Client: The target is a long-chain-fatty-acid–CoA ligase from a teleost fish, possibly just one domain of it.

Target sequence: MEGENVATNEVTDILITVDCIEEANVYGVKVPGHEGRIGMAAVKLKDGHEFDGSDTYECVKTSLPIYARPRFIRIQNSLALTGTFKKIKAKLAEDGFNPATIHDPLYILDENKGYIPMTQEMYDSISSGRVRL

Starting minibinder: SEIDRIQARFIQVNAAGFAEVREAERLTGAQKRAFFSRLYRIARDFVLALAEARRTGDAREPRGVLEEAERLLAWIRSQ

Predicted structure:
Amino acid sequence: MEGENVATNEVTDILITVDCIEEANVYGVKVPGHEGRIGMAAVKLKDGHEFDGSDTYECVKTSLPIYARPRFIRIQNSLALTGTFKKIKAKLAEDGFNPATIHDPLYILDENKGYIPMTQEMYDSISSGRVRL
Amino acid sequence: SEIDRIQARFIQVNAAGFAEVREAERLTGAQKRAFFSRLYRIARDFVLALAEARRTGDAREPRGVLEEAERLLAWIRSQ
Repeated sequence: MEGENVATNEVTDILITVDCIEEANVYGVKVPGHEGRIGMAAVKLKDGHEFDGSDTYECVKTSLPIYARPRFIRIQNSLALTGTFKKIKAKLAEDGFNPATIHDPLYILDENKGYIPMTQEMYDSISSGRVRL
Repeated sequence: SEIDRIQARFIQVNAAGFAEVREAERLTGAQKRAFFSRLYRIARDFVLALAEARRTGDAREPRGVLEEAERLLAWIRSQ
């Protein structure tokens, strides 16, 4: 996802078309054993909605090339936006995707099942190199 | 269904557009950015049109956006 061929603002504009999503920030995270960064989105849900992983997957599958699809999603009930967008995205990128340190709900993109809840076991498998992204 | 067929076709056309622009040696970086921006906007329009069409049963709008994507792909190939 890192690099010039991923248009993070445009991916954001597509994600917010999903019925449950109110706001999104798209950024890259470091993944142990991978060069570059992997795509991730911090998502605020509309009031009274739960995250719809199937609907979100349908959207990204229809509209985005594979390399532009966020591999991880983090649900934030309130996007604490202080400072510039660059500072906000830098903090999100620094937080990464580890469910042991991130207390927001996390989801991972499964090519067959869509966005499914991420577990510590999944994180450990990715970090150890047993599962390639 | 007709809506399902339109979606399947759009997925193919959209994927081809992104891949061909990404790999085009004949295009400048500025041209690629402009084409990518347009492809993303068409894709956003399509998912909005598709959602409405699934609610109403009326496939006219997503079909129109699919045709727009097809025209852009043809135009990119001619450049």

Consultant: Every structure and every effect of an edit here is inferred by computation, not measured.

Client: Binder Val47, on helix 2, rests against the target's Thr17 and Thr62. Would V47Y hurt how the binder sticks?

Consultant: Yes, it's predicted to hurt badly, leaving no reliable bound arrangement. Valine fits between two target helices, where a tyrosine ring probably lacks room. The starting design remains our reference, the best so far.

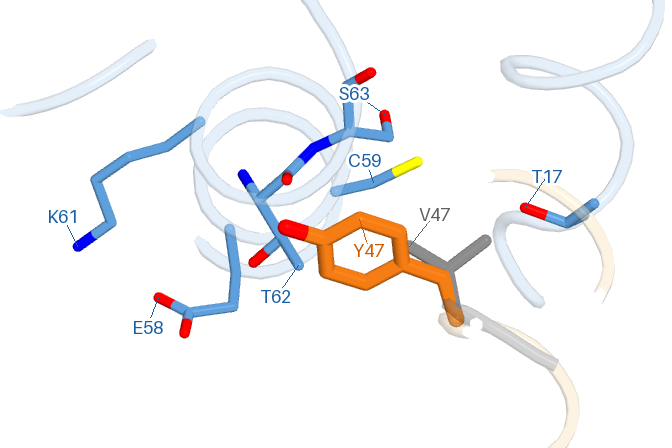
V47Y overlaid on the reference pose near Thr17 and Thr62, with the old side chain gray, the new one orange and target residues blue. Throughout, dashed lines are the polar contacts of just the one model drawn; a bond that most other predictions lack is treated as absent in the text.

Client: On helix 1, binder Asn14 hydrogen-bonds to the backbone of target Ser63. Is the N14Y variant a weaker or stronger partner?

Consultant: Much weaker, it appears, and its placement becomes uncertain. A short amide suits a close approach to the backbone, which the longer tyrosine probably cannot reproduce.

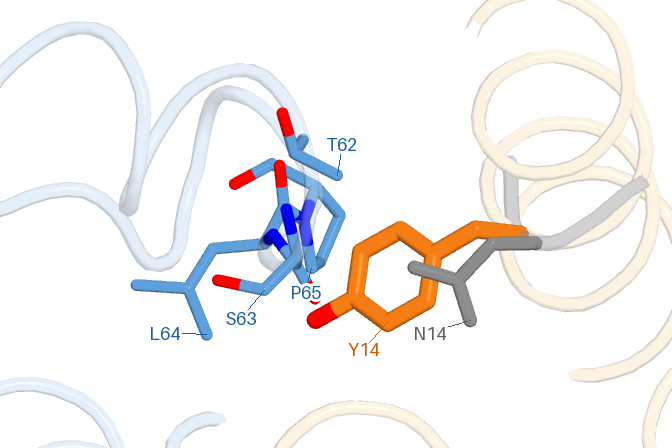
N14Y overlaid on the reference pose, beside target Ser63 and Pro65.

Client: Binder Leu48, on helix 2, lies against target Thr17. How does L48K affect recognition?

Consultant: Predicted recognition suffers severely, with no convincing complex. Leucine can cover threonine's methyl group, while lysine may bring a charge to a spot that cannot accommodate it.

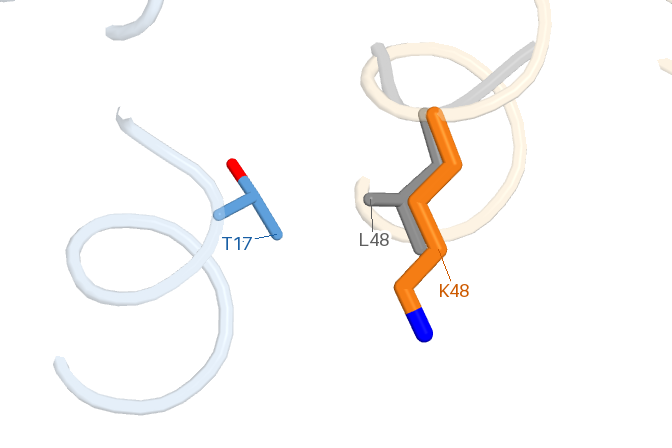
L48K overlaid on the reference pose, next to target Thr17.

Client: Tyr40, on the binder's helix 2, touches target Ala7, Glu10 and Leu64. Were the binder to carry Y40F, how would it fare?

Consultant: Likely better than the reference. Phe40 keeps Glu10 and Leu64, though the Ala7 contact drops out in this model. The ring seems to do the useful work, and shedding the hydroxyl may make it easier to bury beside leucine. Y40F is carried forward into the new reference.

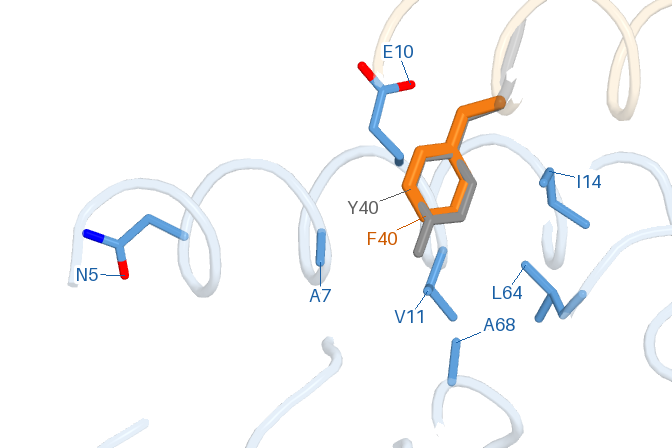
Y40F among target Ala7, Glu10, Ile14 and Leu64.

Client: Back at binder Asn14, with its bond to the target's Ser63 backbone, would N14K hurt binding?

Consultant: Yes, a large loss is predicted, and the binder finds no settled position. Lysine can donate hydrogen bonds but, like tyrosine, is probably too long to make this one.

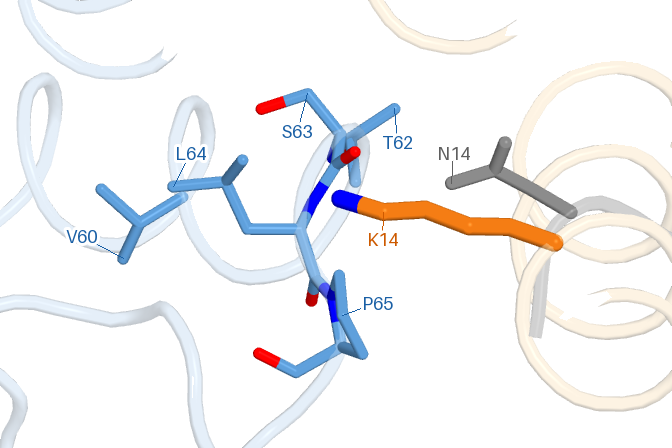
N14K overlaid on the reference pose, near target Thr62, Ser63 and Leu64.

Client: Binder Gln7, on helix 1, hydrogen-bonds to target Glu58 and Thr62. Does Q7E make a weaker or stronger partner?

Consultant: Far weaker, it appears, with no dependable docking. Glutamate has nearly the same shape, but it lacks the amide's donor group and would put a negative charge beside Glu58. That likely turns attraction into repulsion.

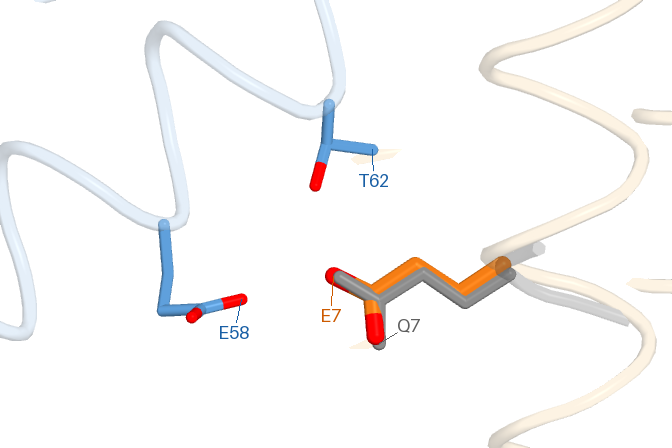
Q7E overlaid on the reference pose, facing target Glu58 and Thr62.

Client: Binder Phe40 sits against target Glu10 and Leu64. Can you help me understand the effect of F40R on recognition?

Consultant: Recognition is expected to suffer greatly, and no clear binding mode emerges. Arginine could in principle pair with Glu10, but the patch seems to need a hydrophobic ring against Leu64 more.

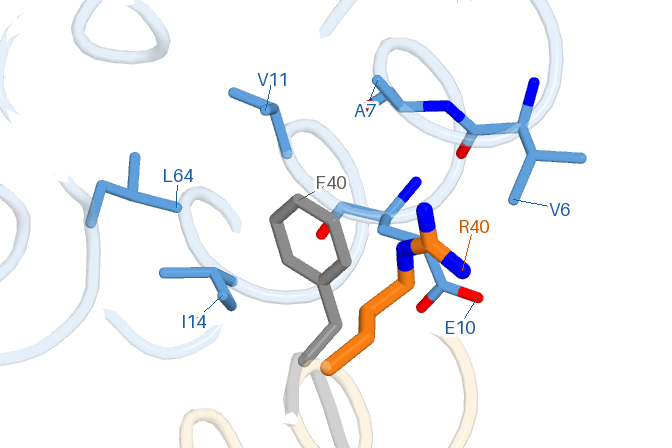
F40R overlaid on the reference pose, near target Glu10, Ile14 and Leu64.

Client: Binder Phe10, on helix 1, only grazes target Thr62. How would a design with F10L fare?

Consultant: Likely far worse than the reference, without a trustworthy pose. So light a contact doesn't explain that, though the ring may help support the binder's own helices.

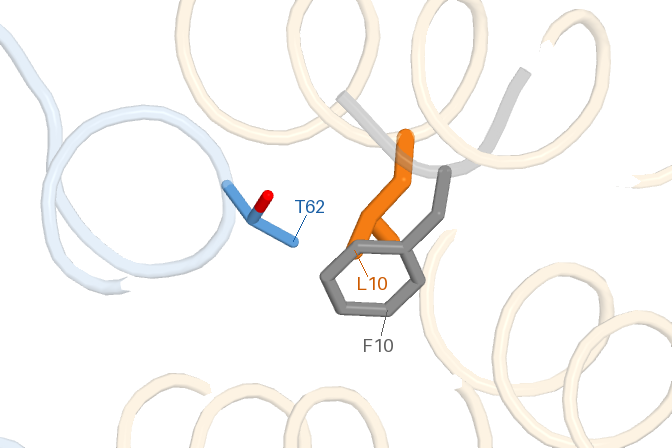
F10L with target Thr62.

Client: Ala43, on the binder's helix 2, nestles against target Ser63. Would A43V hurt its grip?

Consultant: Yes, it's predicted to hurt a great deal, and the complex becomes ill-defined. Alanine lets the helix approach closely, so valine's two extra methyl groups probably crowd the surfaces apart.

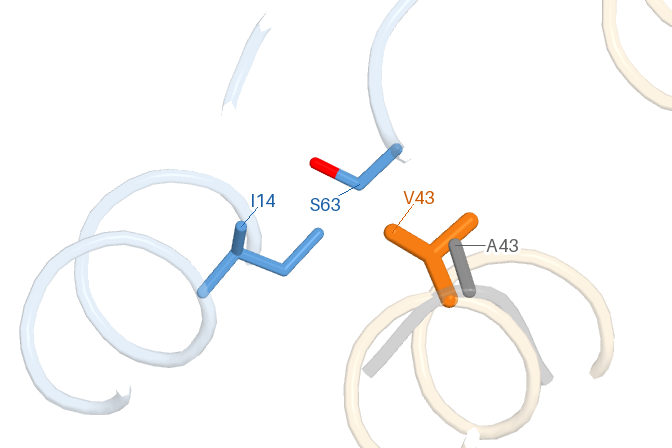
A43V overlaid on the reference pose, by target Ile14 and Ser63.

Client: Returning to binder Leu48 and its contact with target Thr17, is the L48Y variant weaker or stronger?

Consultant: Much weaker, it appears. Tyr48 still touches Thr17, but binder Val47 leaves target Thr17 and Thr62 for Cys59. The larger ring seems to disturb its neighbour's fit. Together with the lysine result, this suggests a preference for a moderate, nonpolar side chain.

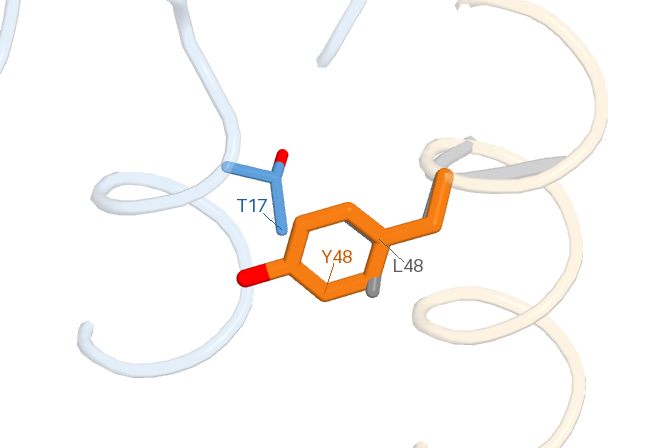
L48Y beside target Thr17.

Client: Binder Phe35, on helix 2, has no consistent contact with the target. What does F35Y do to recognition?

Consultant: Recognition suffers heavily in the prediction, and the binder's placement is unresolved. Target contacts offer no explanation. The added hydroxyl might upset packing within the binder.

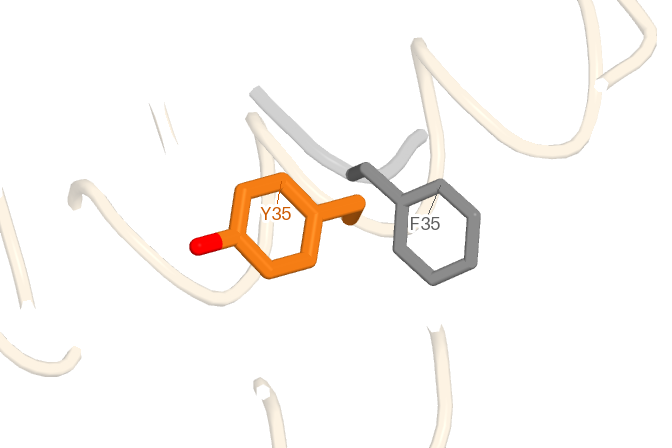
F35Y, with no target residue close enough to be drawn.

Client: Suppose binder Val47, between target Thr17 and Thr62, is given the edit V47R. How would that fare?

Consultant: Likely far worse than the reference, with no credible bound structure. Arginine and tyrosine differ chemically but both greatly exceed valine in size, which points to limited space.

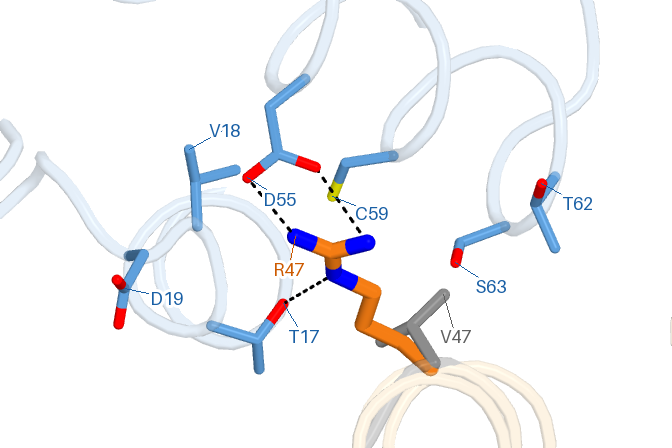
V47R with target Thr17, Asp19, Asp55, Cys59 and Thr62.

Client: Binder Ile11, on helix 1, leans on target Thr62. Would I11Y hurt how it sticks?

Consultant: Yes, it's predicted to hurt severely, leaving the docking in doubt. Binder Gln7, Phe46 and Val47 also gather around Thr62, so there may be little room for another ring.

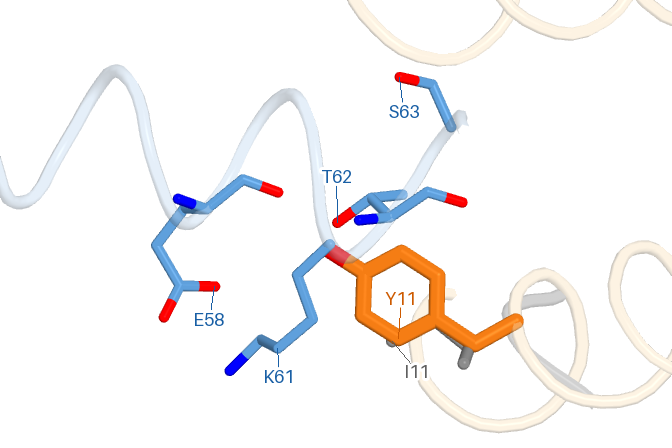
I11Y overlaid on the reference pose, near target Glu58, Lys61 and Thr62.

Client: Ser37, on the binder's helix 2, just brushes target Glu10. Is the S37E variant a weaker or stronger partner?

Consultant: Stronger, it appears. Glu37 ends up near Glu10, a pairing of like charges that doesn't explain the gain. Glutamate favors helices more than serine does, so it may steady helix 2. S37E joins Y40F in the reference.

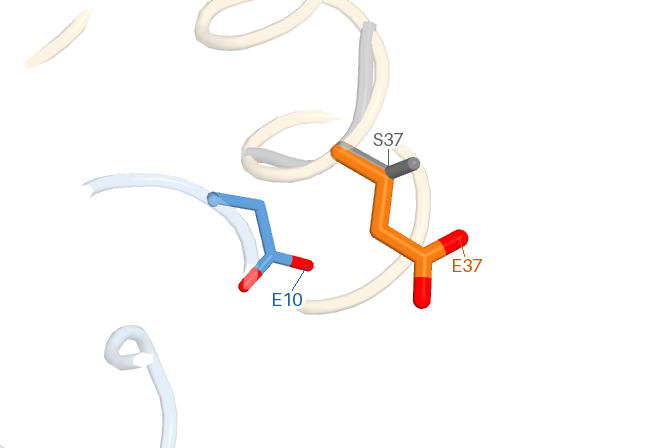
S37E next to target Glu10.

Client: Binder Asn14 bonds to the backbone of target Ser63. With Glu37 now present, how does N14K affect recognition?

Consultant: Predicted recognition again suffers greatly, with no firm pose. The change on helix 2 evidently doesn't make up for replacing the short amide.

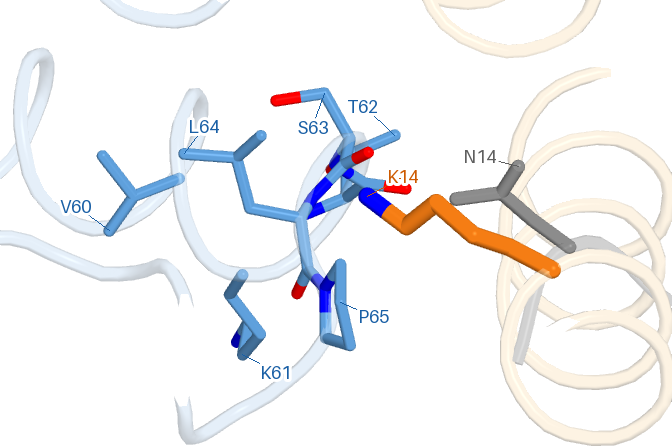
N14K overlaid on the updated reference pose, near target Lys61, Ser63 and Pro65.

Client: Binder Arg22, on helix 1, lies against target Tyr67. Were the binder to carry R22H, how would it fare?

Consultant: Likely on par with the reference, which stays unchanged. His22 keeps the Tyr67 contact. Both side chains end in a flat group that can rest on a ring, so a full positive charge seems unnecessary.

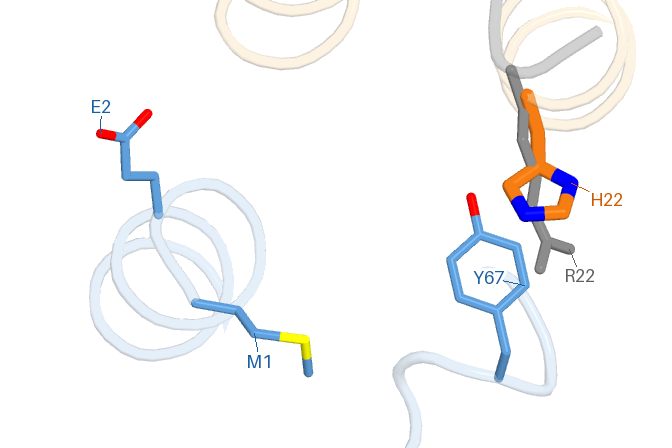
R22H with target Met1, Glu2 and Tyr67.

Client: And at that same contact between binder Arg22 and target Tyr67, would R22L hurt binding?

Consultant: Yes, it's predicted to hurt, though not drastically. Leu22 hardly reaches Tyr67, perhaps because it lacks a flat, polar end. Elsewhere, binder Phe40 picks up target Ile14 and binder Glu37 is no longer close to target Glu10, but the design still falls behind.

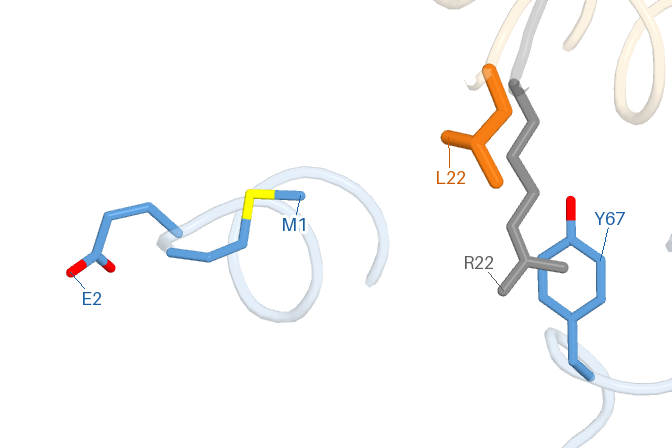
R22L with target Met1, Glu2 and Tyr67.

Client: Which design comes out best overall?

Consultant: The one carrying Y40F and S37E. It is predicted to bind better than the start, with a confidently modelled interface.

Final sequence: SEIDRIQARFIQVNAAGFAEVREAERLTGAQKRAFFERLFRIARDFVLALAEARRTGDAREPRGVLEEAERLLAWIRSQ

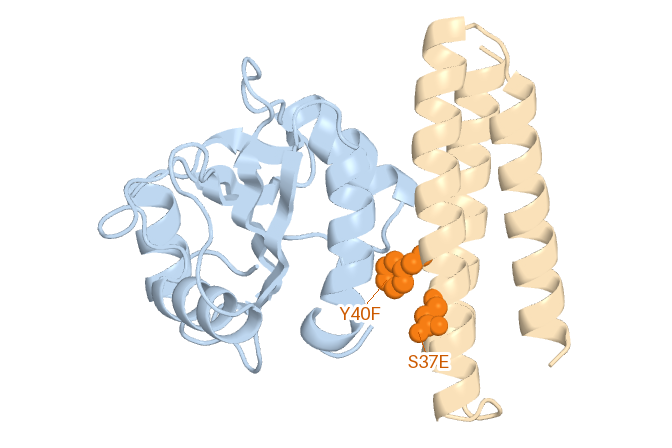
The final complex, with the target pale blue, the binder pale orange and the changed side chains, Glu37 and Phe40, as orange spheres.

Client: So what does this target want from a binder?

Consultant: The predictions favor a close fit around target Thr62 and Ser63. On binder helix 1, that means a neutral amide at Gln7 for target Glu58 and Thr62, a compact hydrophobe at Ile11, and Asn14's short amide for the Ser63 backbone. On helix 2, they favor tiny Ala43 against Ser63, with modest nonpolar Val47 and Leu48 at target Thr17.

At binder position 40, phenylalanine is preferred, meeting target Ala7, Glu10 and Leu64 in the final model. Glutamate beats serine at position 37, and arginine or histidine suits position 22 against target Tyr67. Binder Phe18, Arg44 and Phe46 touch target Pro65, Asp13 and Thr62 respectively, but their importance is untested.

The predictions argue against extra bulk at binder positions 11, 14, 43, 47 and 48, a negative charge at 7, a positive one at 40 or 48, and leucine at 22. They also favor keeping binder Phe10 and Phe35, although these make little or no contact with the target.